Tuning a nanobody against a DUF433 domain-containing protein

A helical tryptophan is the landmark of this site on the target, a bacterial DUF433 domain-containing protein. It belongs to a greasy patch that includes two methionines and an isoleucine, with charged residues around the edge.

Target sequence: MSTASTTSTTYEHVQIDTQGTPIIAGTTMKIVELVMAQMAHGWSPEELHFQHPYLTLGQIHSALAYYWDHKEELDADIERRWQYAEETRRKAGASPLAAKLRSQGLLS

Starting nanobody (VHH): QVQLQESGGGLVQPGGSLRLSCAASGFSLFLYSMSWVRQAPGEGREWVSGIKLFAPTADYADSVKGRFTIARDNVKNTLYLLMDSLKSDDTAVYYCAKLRRGKLTFGESNIDSWGQGTQVTVSS

Modelled complex:
Amino acid sequence: MSTASTTSTTYEHVQIDTQGTPIIAGTTMKIVELVMAQMAHGWSPEELHFQHPYLTLGQIHSALAYYWDHKEELDADIERRWQYAEETRRKAGASPLAAKLRSQGLLS
Amino acid sequence: QVQLQESGGGLVQPGGSLRLSCAASGFSLFLYSMSWVRQAPGEGREWVSGIKLFAPTADYADSVKGRFTIARDNVKNTLYLLMDSLKSDDTAVYYCAKLRRGKLTFGESNIDSWGQGTQVTVSS
């Protein structure tokens, strides 16, 4: 049941959430999340369906079509998300002392 | 209009260093697996190093581990190969390669675009 104000698109299974993010209609699944999973694993639509059994093939194909029609915008979003994850992992992986010394220019 | 343009090759003495650059246009290299491949005269192509899409670490051929470093700059859309402790066996034309999306290995059959290459010559 939708309880938020979402915006329809010309794709039956794609809506825009309140943050401006394309989602699969009636779910919390962002189009970019599904696409990133495909990119990382090289999955076919059928394998995406196997990994996300709560989605239909119609939803999956509509999401992929939307991605290709909005590729520049969604690729930029994917880049931002991956860069944020990499930055977070880098900060979490450094020792607190080493990270502090690097931030002050005292260790390379 | 995918284009890859390598640069930074040259003549260097054994033990020397070079930095190769690969400027990409027509696509974001951050969204593809990328690699460096080299070919010595009269030899087949040899994979050198690569960065897989969304992987936390790079991979290196055993022959270059500890001497070469692959890196990328998303802002400049450029891939780098930092080569240290160069040996005569490193003499080759070095190519930047873009892999097809959804491929999990650096195999040559998974490469969909190549640059024209840059010559690295290591000799005394």

The structures and binding effects below may be plausible, but all were computed and none measured. Numbering is sequential along each chain and follows no antibody scheme.

At the start, the binder's CDR2 put Phe54 against target Met36, Met39, Ala40, Ile78 and Trp82, and Leu53 against Met39. In CDR1, Ser28 hydrogen-bonded to target Glu79, while Phe30 and Leu31 lay along the target from Asp75 to Gln83. In CDR3, Arg101 reached target Met39 and Tyr67, and Leu104 rested on target His41.

The F30V+R101Q variant was predicted to bind better than the starting nanobody. Binder Arg101 had hydrogen-bonded to target Tyr67, but held its positive charge near target Lys71. Neutral Gln101 kept that bond, added one to Lys71 and settled against target Tyr67 and Trp68, and binder Tyr32 also bonded to Lys71. The smaller Val30 still touched target Glu79 and Trp82 but no longer Gln83. Relief of charge repulsion is a likely explanation, though neither mutation was tested alone. Both were carried forward.

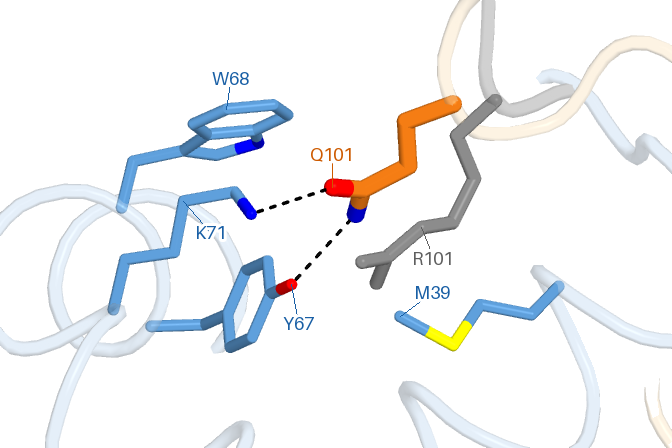
R101Q beside target Met39, Tyr67, Trp68 and Lys71, with the old binder laid onto the new pose, the old side chain gray, the new one orange and target residues blue. Dashes in these pictures mark polar contacts in a single prediction; the text goes by what most predictions agree on, which may be fewer bonds.

With F54E+P56L+L104Y, the binder was expected to bind far less tightly than the best design so far, and no reliable complex emerged. Putting a carboxylate where binder Phe54 had met the greasy patch seems the likeliest cause, since burying a charge is costly, but the other mutations may have contributed.

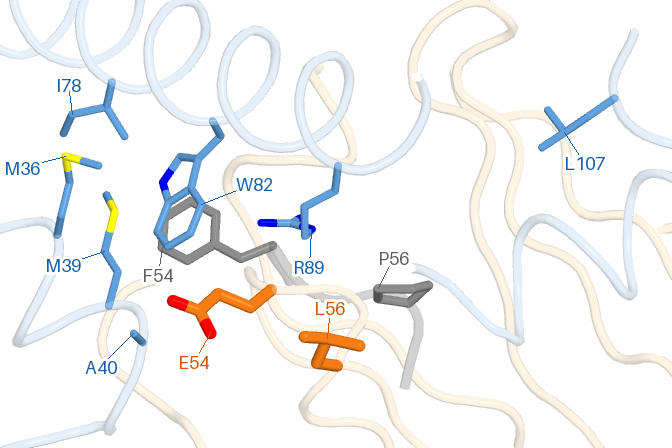
F54E and P56L, shown with target Met36, Met39, Ile78, Trp82 and Arg89.

The predicted effect of V30I+S33G+L104G on affinity was detrimental. Binder Ile30 touched the same target residues as valine, and position 33 had no lasting contact either way. Gly104 gave up the leucine's contact with target His41, the pose shifted, and the backbone of binder Phe54 lost a hydrogen bond to target Trp82. Two new glycines may also have loosened the loops.

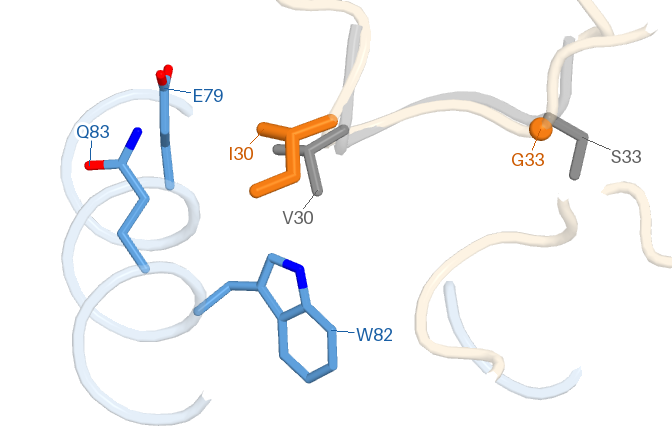
V30I and S33G, shown with target Glu79, Trp82 and Gln83.

The F54W+P56E+Q101S variant was computed to bind far worse, and it could not be placed on the target with confidence. Tryptophan may be too bulky for the spot binder Phe54 filled, and serine is probably too short to reproduce the bonds from Gln101 to target Tyr67 and Lys71.

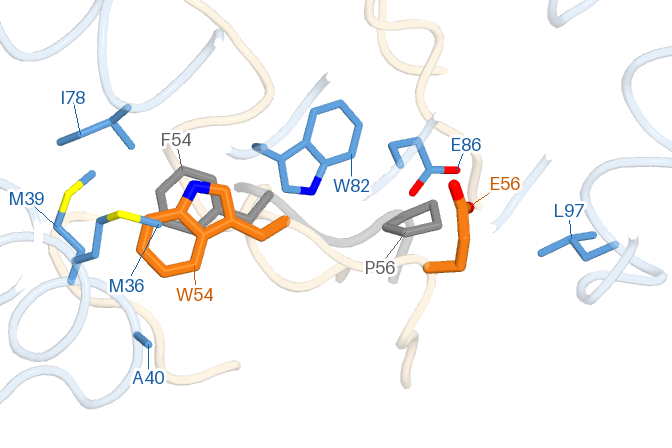
F54W and P56E, shown with target Met36, Met39, Trp82, Glu86 and Leu97.

With L53P+P56D, the binder was expected to bind more tightly, and this became the best design so far. The mutated residues' own contacts don't explain it: Pro53 only grazed target Met39, and Asp56 had no steady partner. Elsewhere, binder Leu31 gained contact with target Met39 and Gln101 bonded to target Gln38, while Val30 left target Glu79. Moving the proline may have reshaped CDR2 favorably.

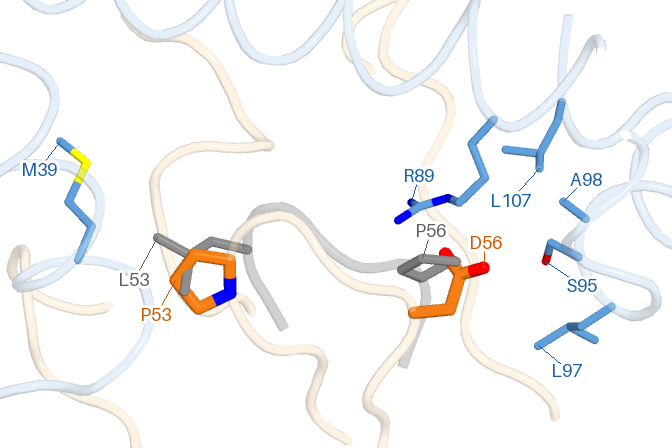
L53P and P56D, shown with target Met39, Arg89, Ser95 and Leu97.

The modelled effect of A58G+G102S+L104N on affinity was beneficial, and all three mutations were kept. Where binder Leu104 had simply leaned on target His41 and Gly42, Asn104 hydrogen-bonded to the backbone of target Met39 and Ala40. An amide suits a helix end like this, where backbone groups often lack partners. Binder Ser102 made firmer contact with target Gln38, and Gly58 had no steady contact.

In this complex, binder Asp56 bonded to target Ser95 and formed a salt bridge with Arg89, despite the target's nearby Glu86. Binder framework Arg19 also bonded to the backbone of target Leu106. Together these presumably outweighed the losses, which included the bonds from binder Phe54 to target Trp82 and from Gln101 to target Gln38.

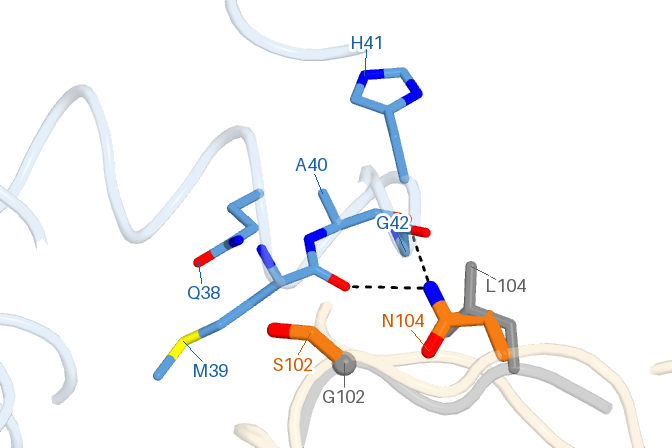
G102S and L104N, shown with target Gln38, Met39, Ala40, His41 and Gly42.

The F54W+N104S variant was predicted to bind far worse than this new best. Binder Trp54 touched the same target residues as phenylalanine, but Ser104 lost the asparagine's backbone bonds, and binder Asp56 and Arg19 lost their bonds to target Ser95 and Leu106. The larger ring, the shorter polar side chain or both could be responsible.

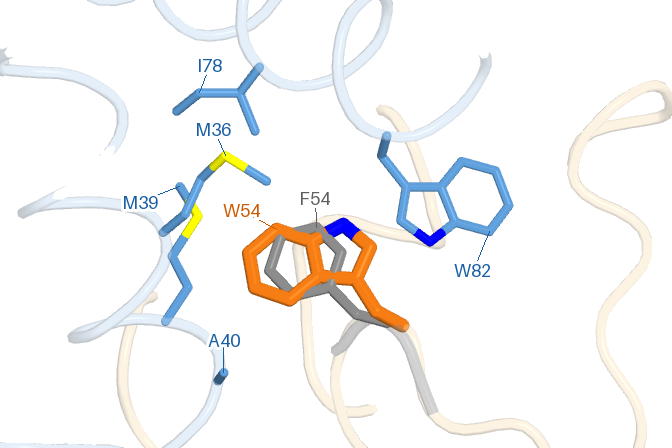
F54W, shown with target Met36, Met39, Ala40, Ile78 and Trp82.

With F54L+D56G+S102G, the binder was expected to bind less tightly. Leu54 was still greasy but did not reach target Met39 or Ile78. Gly56 gave up the links to target Arg89 and Ser95, and Gly102 lost target Gln38. Each mutation removed something, so the blame can't be assigned to one.

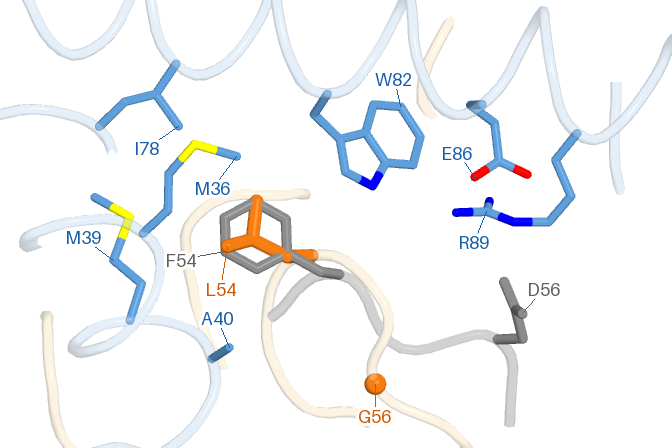
F54L and D56G, shown with target Met39, Ile78, Trp82, Glu86 and Arg89.

The computed effect of L31G+F54L+S102G on affinity was strongly detrimental, with no trustworthy pose. This shared two mutations with the previous design, but kept binder Asp56 and removed the Leu31 side chain, which had rested on target Met39, Asp75 and Ile78. Trimming positions 31 and 54 together probably left too much of the greasy patch uncovered.

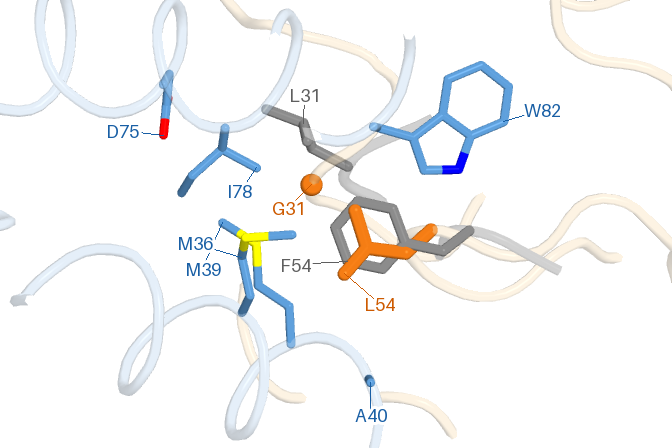
L31G and F54L, shown with target Met36, Met39, Asp75, Ile78 and Trp82.

The P53N+D56E variant was modelled as binding far worse. Binder Asn53 traded packing against target Met39 for a bond to its backbone, and Glu56 kept the links to target Arg89 and Ser95, so the local contacts hardly explain the drop. However, binder Leu31 lost target Met39 and Phe54 lost target Met36, suggesting that the hydrophobic center had been disturbed.

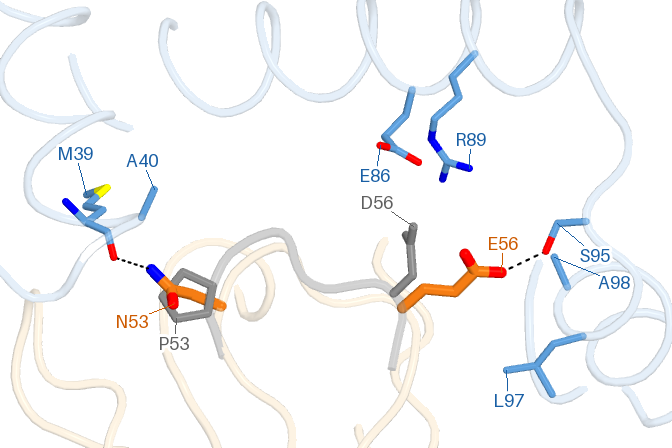
P53N and D56E, shown with target Met39, Ala40, Glu86, Arg89 and Ser95.

With D56S+S102I, weaker binding was expected. Binder Ile102 still touched target Gln38, but Ser56 held neither target Arg89 nor Ser95. Binder framework Arg19 and Asp73 also lost hydrogen bonds to Leu106 and Ser108 in the target's tail. The missing salt bridge is a reasonable suspect, though it was not isolated.

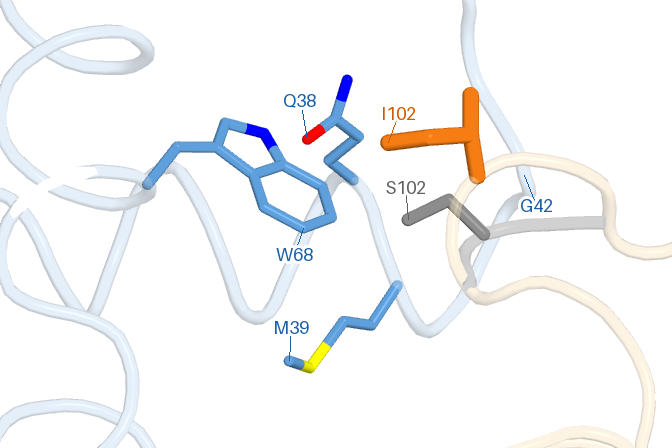
S102I, shown with target Gln38, Met39, Gly42 and Trp68.

Essentially no effect on affinity was expected from T57L+Q101T, and the pair was not kept. Binder Thr101 lost the hydrogen bonds to target Tyr67 and Lys71 but lay against Trp68 and Lys71. Meanwhile, binder Leu57 settled onto target Leu97 and Ser102 bonded to target Gln38. Gains may have offset losses, or the glutamine's bonds may matter less than its lack of positive charge.

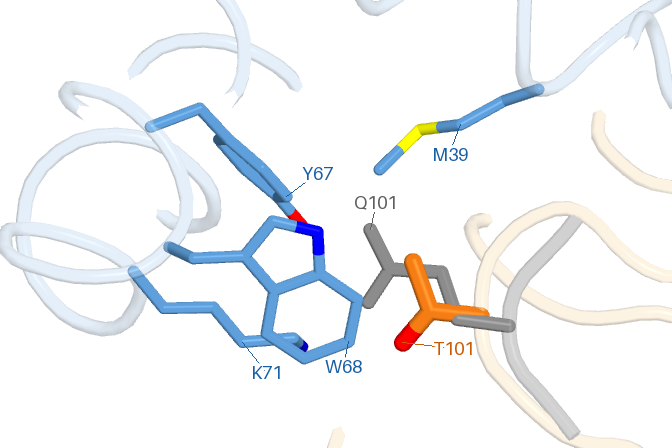
Q101T, shown with target Met39, Tyr67, Trp68 and Lys71.

The D56P+Q101P+S102G variant was predicted to bind worse. Binder Pro56 merely brushed target Leu97, Pro101 kept only target Trp68, and Gly102 let go of target Gln38. Proline's side chain offers neither charge nor hydrogen bonds, so losing polar links in both CDR2 and CDR3 likely accounts for the result.

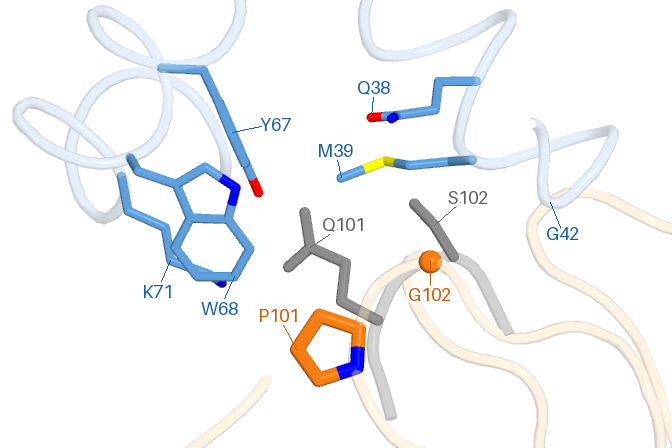
Q101P and S102G, shown with target Gln38, Gly42, Tyr67, Trp68 and Lys71.

With P53I+F54Y+S102E, the binder was expected to bind much less tightly, and there was no dependable pose to inspect. Tyr54 might push a hydroxyl into the greasy patch, but losing the proline's constraint on CDR2 or adding charge near target Gln38 could also matter.

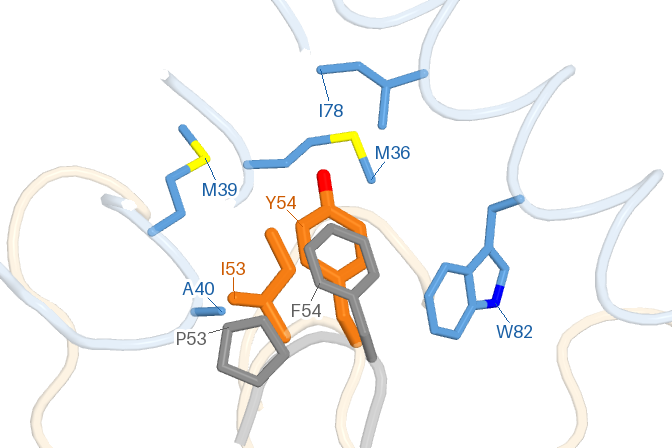
P53I and F54Y, shown with target Met36, Met39, Ala40, Ile78 and Trp82.

The predicted effect of V30M+F54M on affinity was severely detrimental. Binder Met30 added contact with target Glu79, while Met54 lost target Ile78 but kept the rest of the patch and made a backbone bond to Trp82. Binder Asp56 and Arg19 lost their bonds to target Ser95 and Leu106. These changes look modest for such a drop; perhaps a flexible chain fills the space less well than a flat ring.

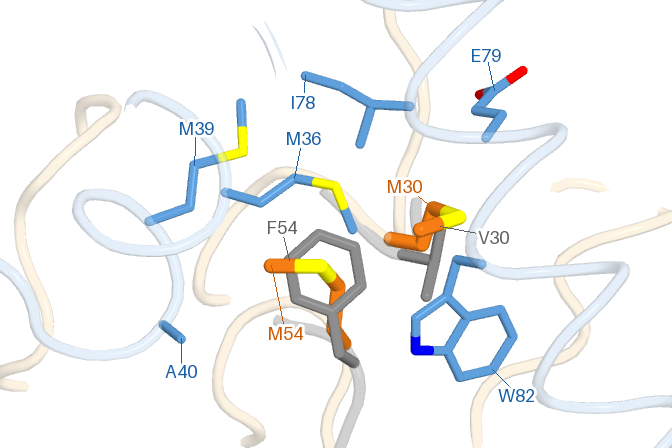
V30M and F54M, shown with target Met36, Met39, Ile78, Glu79 and Trp82.

The V30M+Q101W+S102H variant was computed to bind far worse. Binder Trp101 lay against target Gln38, Tyr67 and Trp68 without the glutamine's hydrogen bonds, and binder Tyr32 lost its bond to target Lys71. His102 stayed on target Gln38, and Met30 again reached target Glu79. Crowding in CDR3 is plausible, but both designs containing Met30 fared badly, so it can't be cleared.

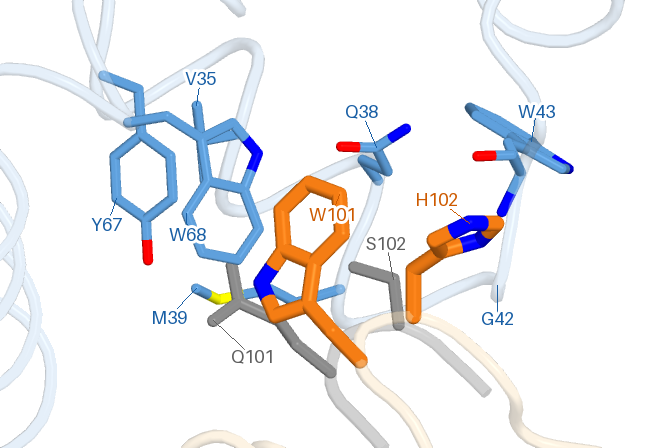
Q101W and S102H, shown with target Gln38, Met39, Tyr67 and Trp68.

The best design overall was the sixth, which carried F30V+L53P+P56D+A58G+R101Q+G102S+L104N. It had a confidently modelled interface and was predicted to bind far better than the start.

Final sequence: QVQLQESGGGLVQPGGSLRLSCAASGFSLVLYSMSWVRQAPGEGREWVSGIKPFADTGDYADSVKGRFTIARDNVKNTLYLLMDSLKSDDTAVYYCAKLRQSKNTFGESNIDSWGQGTQVTVSS

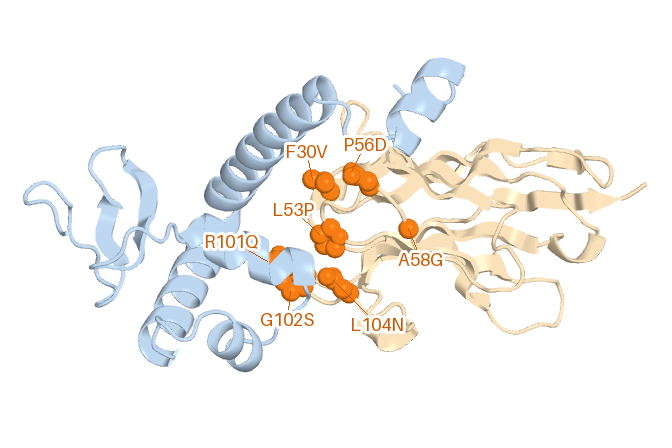
The whole final complex, with the target pale blue, the binder pale orange and side chains that differ from the start as orange spheres.

The predictions favor a binder that covers target Met36, Met39, Ala40, Ile78 and Trp82 with well-fitted hydrophobic groups: Phe54 at the center, supported by Leu31, Val30 and Pro53. Every design that replaced Phe54 did worse, even with another aromatic, although each also carried other mutations.

Around that center, they favor modestly sized polar side chains on the binder: Asp56 for target Arg89 and Ser95, Asn104 for the target backbone at Met39 and Ala40, Ser102 against target Gln38, and a neutral Gln101, or perhaps threonine, beside target Trp68 and Lys71. The favored pose also lets binder framework Arg19, Asp73, Tyr80 and Leu82 hold the target's tail. On this evidence, avoid positive charge near target Lys71, charge or a different shape at binder position 54, bulky rings at 101 and 102, and glycine in place of side chains that touch the target.